The target is a DUF6894 domain-containing protein from unclassified Devosia, and the binder is a minibinder of 79 residues.

Target sequence: MPIYFFDIRDDQGLHRDDTGLEFPDLQTAVQEARRTLAEMNRDALAHGGDQGLEILVRDHGEGPVRLSLSLTTENLDGRGR
Starting binder, the first baseline: SSYKITVPPSVEILNPEPAGGFNAIEQLILLYEDVIDFLQEFYDYYADSEDEDDKNFRAALQEAMNTLKAEKEEVEKQN

Every structure and every binding effect described here was computed, not measured, and any of them may be mistaken.

The first mutant, Y3D/E12L, altered both ends of the binder's first strand. Tyr3 had rested against target Leu76, while Glu12 had paired with target Arg66 through a backbone hydrogen bond and a salt bridge. The Y3D/E12L change was predicted to hurt binding badly. The mutant complex could not be modelled with confidence, so its new contacts are unknown. Removing the negative charge opposite Arg66 probably contributed, but the two changes were not separated. The starting design stayed the baseline.

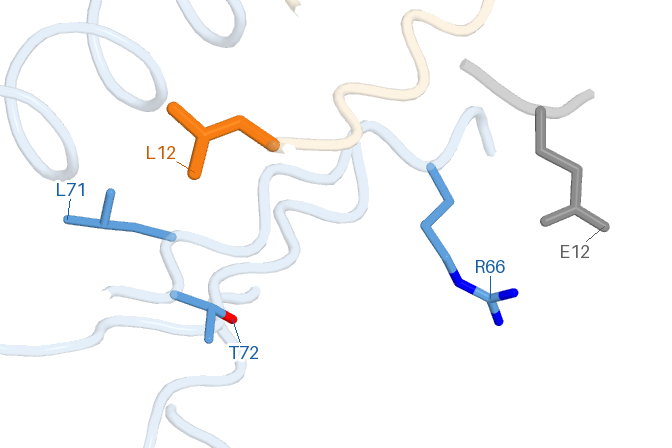
E12L, with the variant laid onto the earlier design's pose: old side chain gray, new one orange, and target residues, including Arg66, blue. Each close-up shows one of several predicted models, with close polar atoms joined by dashes; the text follows the consensus of the predictions, so the two can differ.

The next mutant was S1K/I5F. Ser1, in the loop before the strand, had made only marginal contact with target Asn75, and Ile5, on the strand, had brushed target Leu71, Thr72 and Thr73. Affinity annotation (S1K/I5F): a predicted decline from the baseline, which was kept. Lys1 now lay against target Asp77, and Phe5 reached target Leu45 and Thr73. Both residues had gained contacts, so the contacts do not explain the loss.

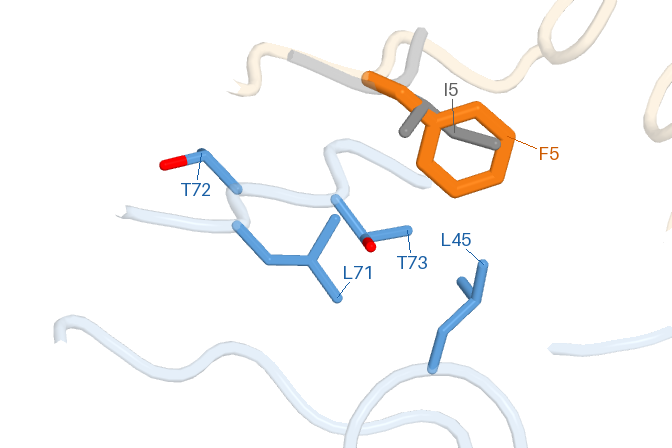
I5F, shown with target residues Leu45, Leu71, Thr72 and Thr73.

K4A removed a long, charged side chain from the strand. Lys4 had held target Glu74 through a hydrogen bond between the two backbones. With K4A in place, the baseline was expected to be matched as a binder of the target, and it was left unchanged. Ala4 kept the backbone hydrogen bond and also touched target Leu76. The likely reason for the small effect is that this bond does not depend on the side chain.

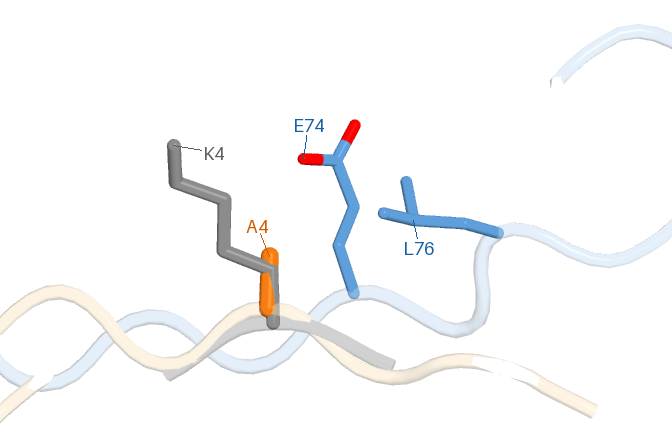
K4A, shown with target residues Glu74 and Leu76.

In S10P/V35I, one change fell on the strand and the other on the first helix. Ser10 had formed a backbone hydrogen bond with target Ser68, and Val35 had lain against target Leu69. In simulations of the complex, the S10P/V35I variant was predicted to bind far less favorably than the baseline, which stood. Pro10 held no steady contact with the target, whereas Ile35 still met Leu69. Elsewhere, Val7, Pro18 and Leu31 lost contacts with target Leu69, Leu26 and Leu37 respectively, and Phe38 gained one with target Leu71. Proline has no backbone N–H, which probably cost the strand its bond at Ser68, though V35I was never tested apart from it.

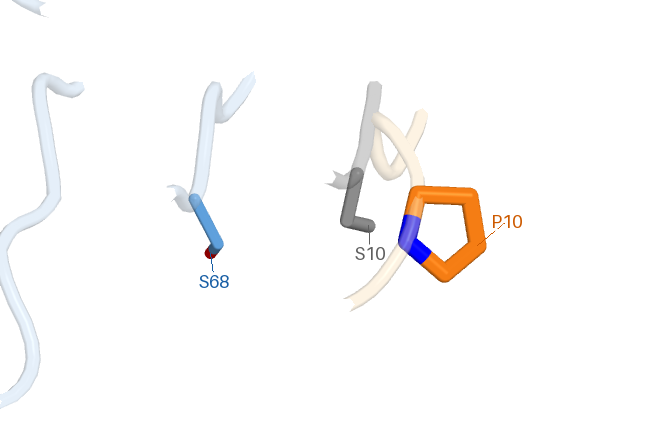
S10P, shown with target residue Ser68.

Y3G/K4R returned to the start of the strand, where Tyr3 lay against target Leu76 and Lys4 shared its backbone hydrogen bond with target Glu74. The pair likely disfavored complex formation, and the predicted loss was large, so the baseline did not move. Again no reliable placement of the complex emerged, and the new contacts cannot be read. Glycine has no side chain to replace the tyrosine ring against Leu76, a plausible cause, whereas K4R preserved the positive charge.

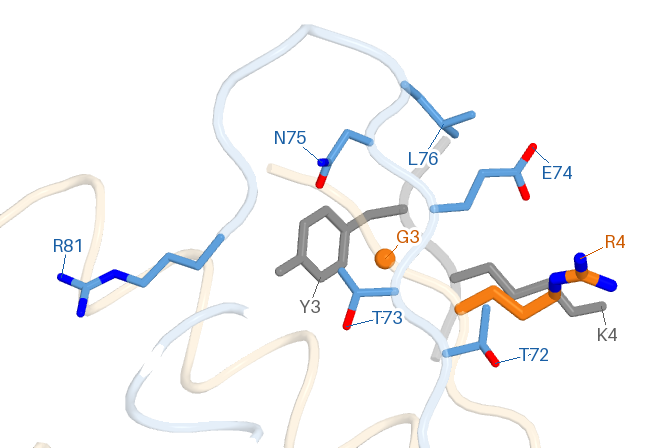
Y3G and K4R, shown with target residues including Glu74 and Leu76.

L31Y/D53I changed one residue on each helix. Leu31, on the first, had rested against target Arg34, Leu37 and Leu69; Asp53, on the second, had made slight contact with target Arg81. Under L31Y/D53I, binding to the target was predicted to be much worse, and the baseline was retained. Tyr31 touched the same residues as the leucine before it, while Ile53 found no steady partner. The contact list does not account for so large a loss; a bigger, more polar side chain at position 31 may simply have suited the site less well.

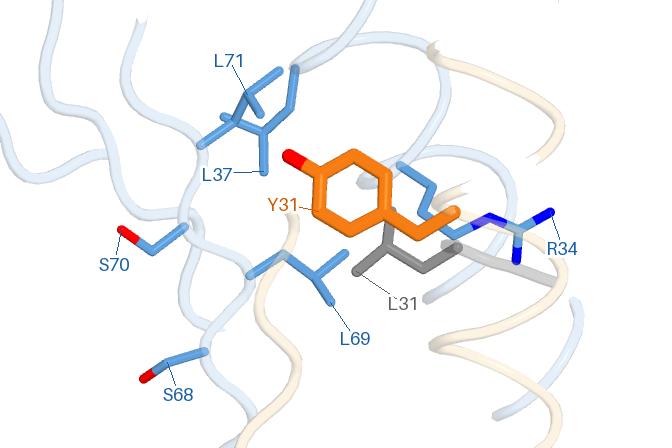
L31Y, shown with target residues including Arg34, Leu37 and Leu69.

F22Q exchanged an aromatic ring for a polar amide in the loop ahead of the first helix. Phe22 had lain against target Leu26, Gln27, Val30 and Val65. The F22Q change was predicted to hurt binding, and the baseline held. Gln22 still touched Leu26 and Gln27 but lost both valines. Pro18 also let go of target Leu26, while Ser2 gained target Leu76. A polar side chain was probably a poor substitute beside the target's hydrophobic valines.

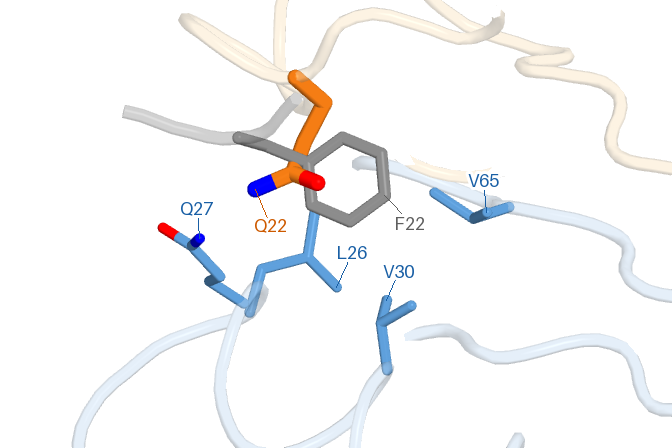
F22Q, shown with target residues Leu26, Gln27, Val30 and Val65.

P8T lay in the middle of the binder's strand, where Pro8 had rested against target Ser70. Affinity annotation (P8T): a predicted improvement over the baseline. Thr8 formed a backbone hydrogen bond with Ser70 that the proline had not made. Since threonine has the backbone N–H that proline lacks, better pairing between the strands is the likely explanation. P8T was carried forward as part of the new baseline.

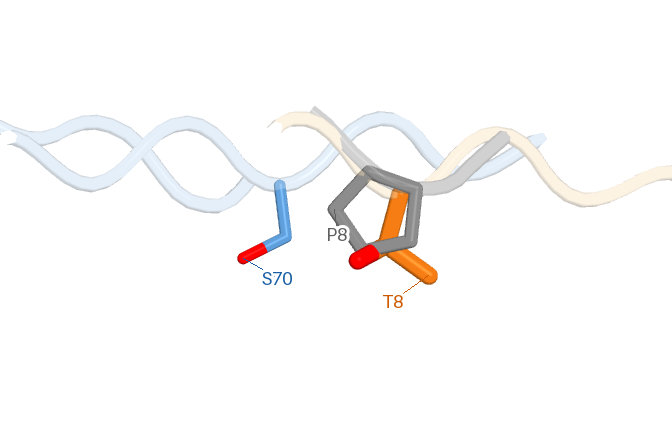
P8T, shown with target residue Ser70.

S1L/D34W put hydrophobic residues at two polar positions. Ser1 had hydrogen-bonded to target Asp77 and lain against it, and the binder's Asp34, on the first helix, had formed a salt bridge with the target's Arg34. With S1L/D34W adopted, the baseline was expected to remain by far the better binder of the target, and it was kept. Leu1 moved to target Leu76, and Trp34 settled against target Arg35 and Ala38. Greasy side chains may suit these polar, charged surroundings poorly, but the pair does not show which change did the harm.

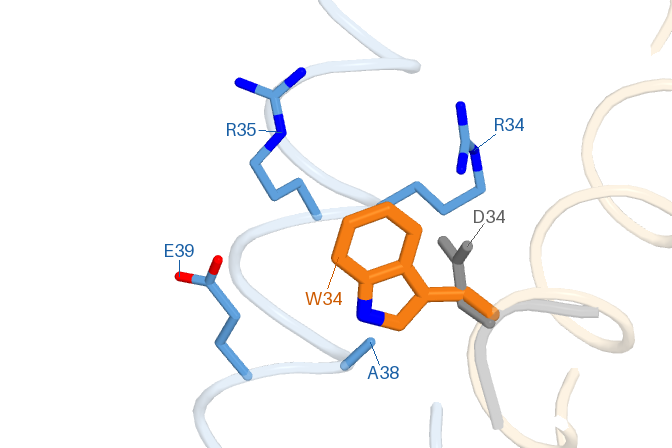
D34W, shown with target residues including Arg34, Arg35 and Ala38.

P18A/F22L trimmed two side chains in the loop before the first helix. Pro18 had rested against target Leu26, and Phe22 against target Leu26, Gln27, Val30 and Val65. In simulations of the complex, the P18A/F22L variant was predicted to bind more favorably than the baseline. Ala18 retained only slight contact with Leu26, and Leu22 touched Gln27 and Val65. The gain came despite a smaller contact surface, which the contacts leave unexplained; leucine did at least keep position 22 hydrophobic. Both changes joined P8T in the baseline.

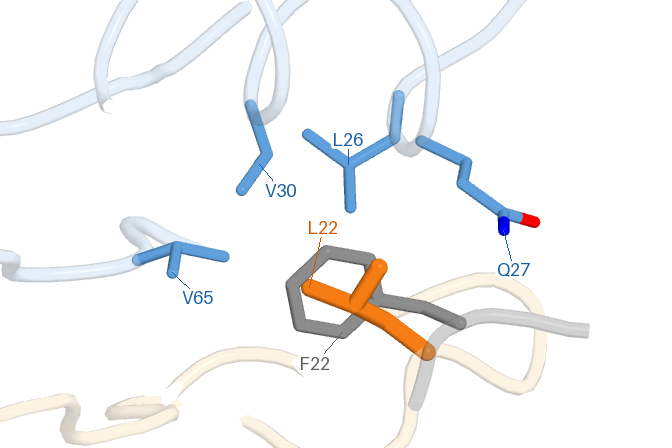
F22L, shown with target residues Leu26, Gln27, Val30 and Val65.

S10H placed a larger, aromatic side chain on the strand at Ser10, whose backbone hydrogen-bonded to that of target Ser68. S10H likely left complex formation unaffected, according to the prediction, and the baseline was not replaced. His10 preserved the backbone hydrogen bond. As at Lys4, the backbone seems to matter here more than the side chain it carries.

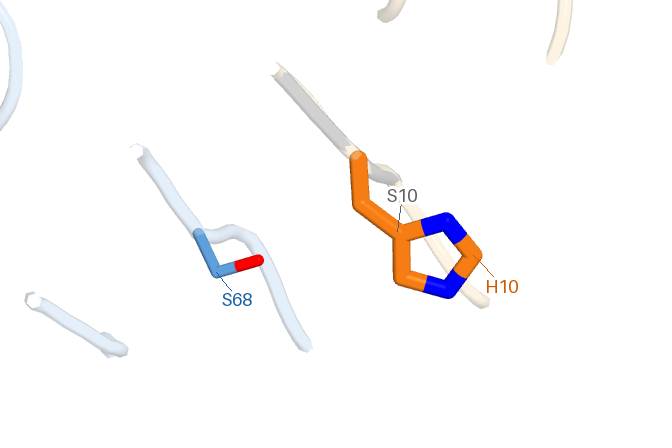
S10H, shown with target residue Ser68.

S2I/F38V combined a change in the opening loop with one on the first helix. Ser2 had only grazed target Glu74, Asn75 and Leu76, while the binder's Phe38 had lain against target Ala38, Asn41 and Arg42. Under S2I/F38V, binding to the target was predicted to be better. Ile2 formed a backbone hydrogen bond with Leu76 and rested against it, while Val38 kept only Arg42. Ser1 gained a hydrogen bond to target Asn75 and Leu22 a contact with target Leu26; Pro9 lost target Leu69. Ile2 offers a hydrophobic partner for Leu76, a likely benefit, but F38V was not tested alone. Both changes entered the baseline.

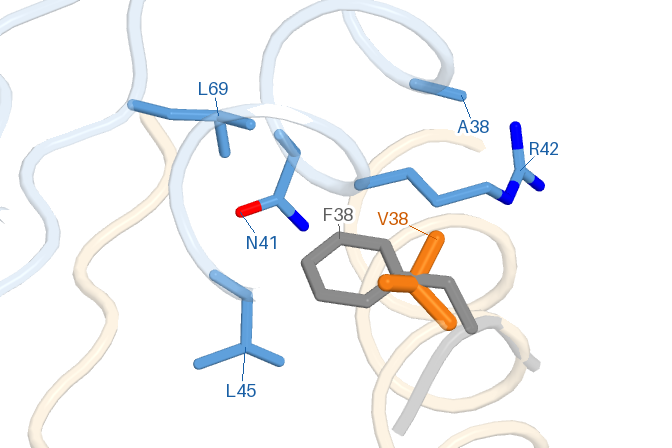
F38V, shown with target residues including Ala38, Asn41 and Arg42.

V11A/L39I made two modest changes to hydrophobic residues. Val11, on the strand, had lain against target Leu67, and Leu39, on the first helix, had made marginal contact with target Leu45. The V11A/L39I change was predicted to be neutral for binding, so the baseline was unaltered. Ala11 only grazed Arg66 and Leu67, and Ile39 only grazed Asn41 and Leu45. Meanwhile Ile5 gained target Leu45 and Thr73, and Val7 gained target Leu71. These new hydrophobic contacts may have offset the smaller side chain at position 11.

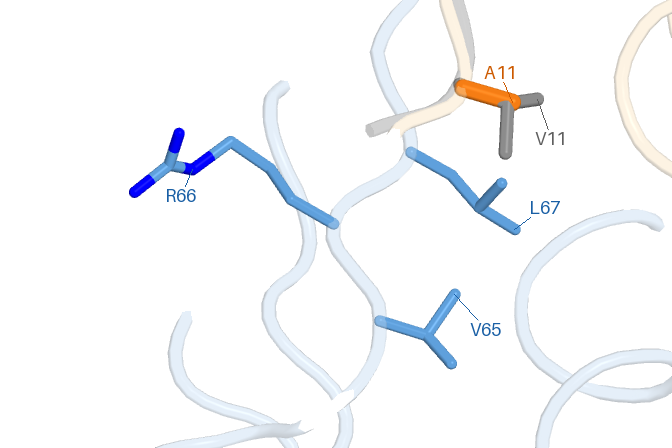
V11A, shown with target residues Val65, Arg66 and Leu67.

L22M revisited the loop position now held by Leu22, which touched target Leu26, Gln27 and Val65. Affinity annotation (L22M): a predicted decline from the baseline, which therefore stayed. Met22 kept all those partners and added target Val30. Asn15 also gained target Gly63, and Leu39 gained target Leu45. More contact did not bring better predicted binding; methionine's greater flexibility is one possible reason.

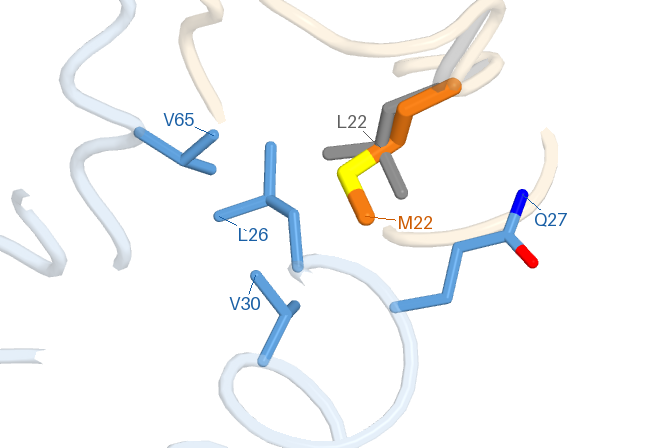
L22M, shown with target residues Leu26, Gln27, Val30 and Val65.

I13L/D34R paired a conservative change near the end of the strand with a reversal of charge on the first helix. Ile13 had barely met target Pro64, and the binder's Asp34 had its salt bridge with the target's Arg34. With I13L/D34R in place, the baseline was expected to be matched as a binder of the target, and it was retained. Leu13 now lay against target Val65. The binder's Arg34 sat near the like-charged target Arg34, touching it along with target Arg35 and Ala38. The new contacts may have compensated for the lost salt bridge, though the pair cannot confirm it.

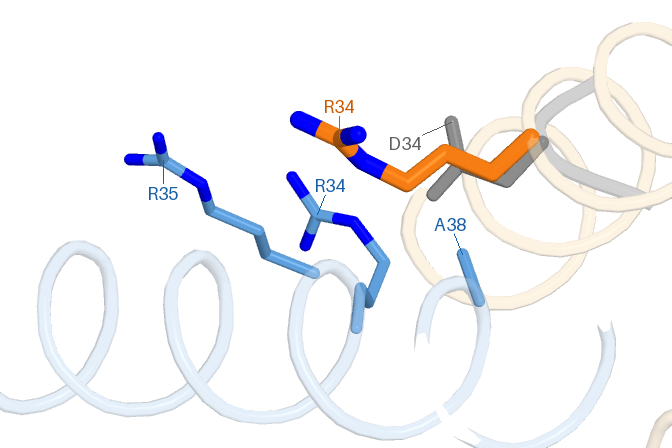
D34R, shown with target residues Arg34, Arg35 and Ala38.

Q27N/L31R altered two neighbors in the interface of the first helix. Gln27 had rested against target Val30 and hydrogen-bonded to target Arg34, and Leu31 had lain against target Leu37 and Leu69. In simulations of the complex, the Q27N/L31R variant was predicted to bind far less favorably than the baseline, which survived. No trustworthy placement was obtained, so the new contacts are unknown. A positive charge in place of a leucine that faced other leucines is a likely source of trouble, but Q27N may have added to it.

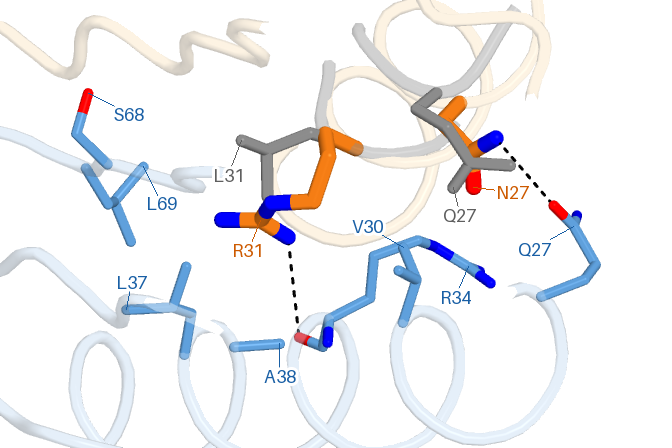
Q27N and L31R, shown with target residues including Val30, Arg34, Leu37 and Leu69.

I2N/L14Y changed the residues on either side of the strand. Ile2 had hydrogen-bonded through its backbone to target Leu76 and rested against it; Leu14 had a backbone hydrogen bond with target Pro64 and lay against Pro64 and Arg66. I2N/L14Y likely disfavored complex formation, by the prediction, and the baseline remained. Asn2 kept its backbone bond but shifted its side chain to target Asp77. Tyr14 kept its earlier contacts, adding target Leu56 and a hydrogen bond to Arg66. Pro9 regained target Leu69, and Ser1 lost its bond to target Asn75. Losing the hydrophobic contact at Leu76 may have outweighed what the tyrosine gained.

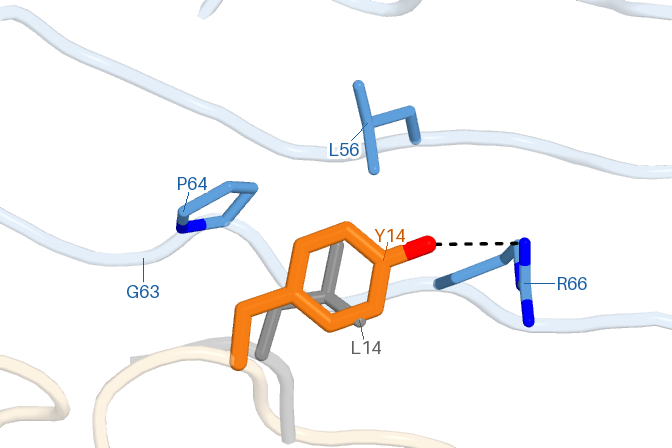
L14Y, shown with target residues including Leu56, Pro64 and Arg66.

I2K/I5F changed Ile2 once more, with its backbone bond and side-chain contact at target Leu76, together with Ile5, which only brushed target Leu71, Thr72 and Thr73. Under I2K/I5F, binding to the target was predicted to be unaffected, and the baseline did not change. Lys2 kept both links to Leu76, and Phe5 reached target Leu45 and Thr73. Pro9 gained target Leu69 and Val35 gained target Ala38, while Ser1, Leu14 and Leu22 lost contacts with target Asn75, Pro64 and Val65. Lysine's long hydrocarbon portion probably let it stand in for isoleucine against Leu76.

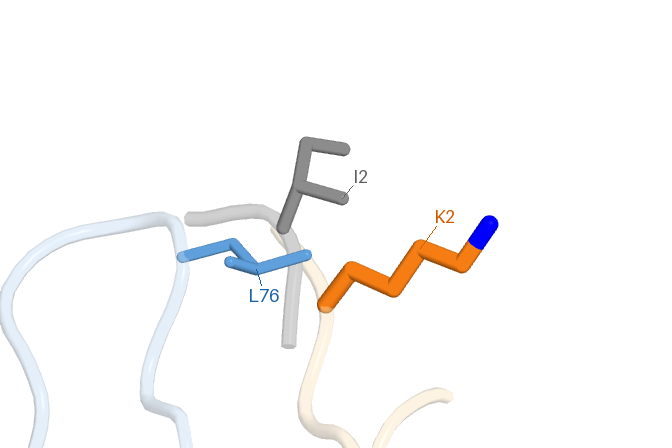
I2K, shown with target residue Leu76.

The best design overall was thus the baseline carrying S2I, P8T, P18A, F22L and F38V, predicted to bind far better than the starting design.

Best design: SIYKITVTPSVEILNPEAAGGLNAIEQLILLYEDVIDVLQEFYDYYADSEDEDDKNFRAALQEAMNTLKAEKEEVEKQN

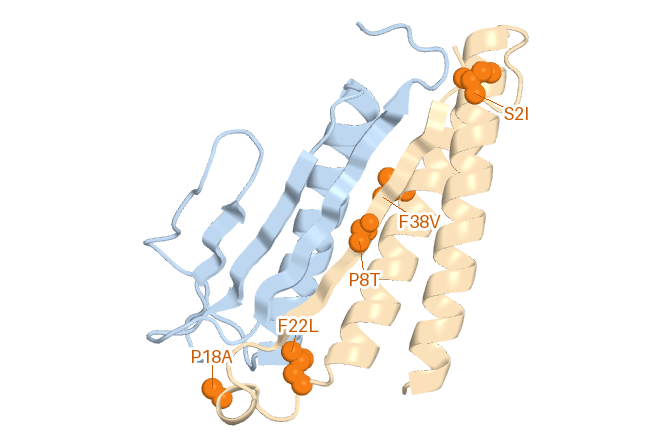
The whole final complex, with the target pale blue, the binder pale orange, and the side chains that differ from the start as orange spheres.

What this target appears to want, first of all, is a well-paired strand. The backbones of binder residues 4, 6, 8, 10 and 12 meet target Glu74, Thr72, Ser70, Ser68 and Arg66. The predictions favor residues other than proline at 8 and 10, though S10P was tried only alongside V35I. Side chains at 4 and 10 look freer, since K4A and S10H each had little effect alone. Glu12 suits Arg66, and Tyr3 is best kept, although each was replaced only in combination.

In the loops, position 2 favors a side chain that can rest against Leu76, such as isoleucine or lysine. Position 22 favors leucine: glutamine fell short of phenylalanine, and methionine of leucine, in single changes, while F22L itself succeeded only together with P18A.

On the first helix, Leu31 belongs against Leu37 and Leu69, and both tyrosine and arginine there accompanied large predicted losses, each with a second change. Gln27 is a sensible residue to keep beside Val30 and Arg34. At 34, aspartate or arginine is favored over tryptophan, again on paired evidence. Valine is acceptable at 38, and Glu41 and Phe42, which meet Arg42 and its neighbors, were never varied. Finally, added contacts are a poor guide by themselves: L22M gained them and was still predicted to bind less well.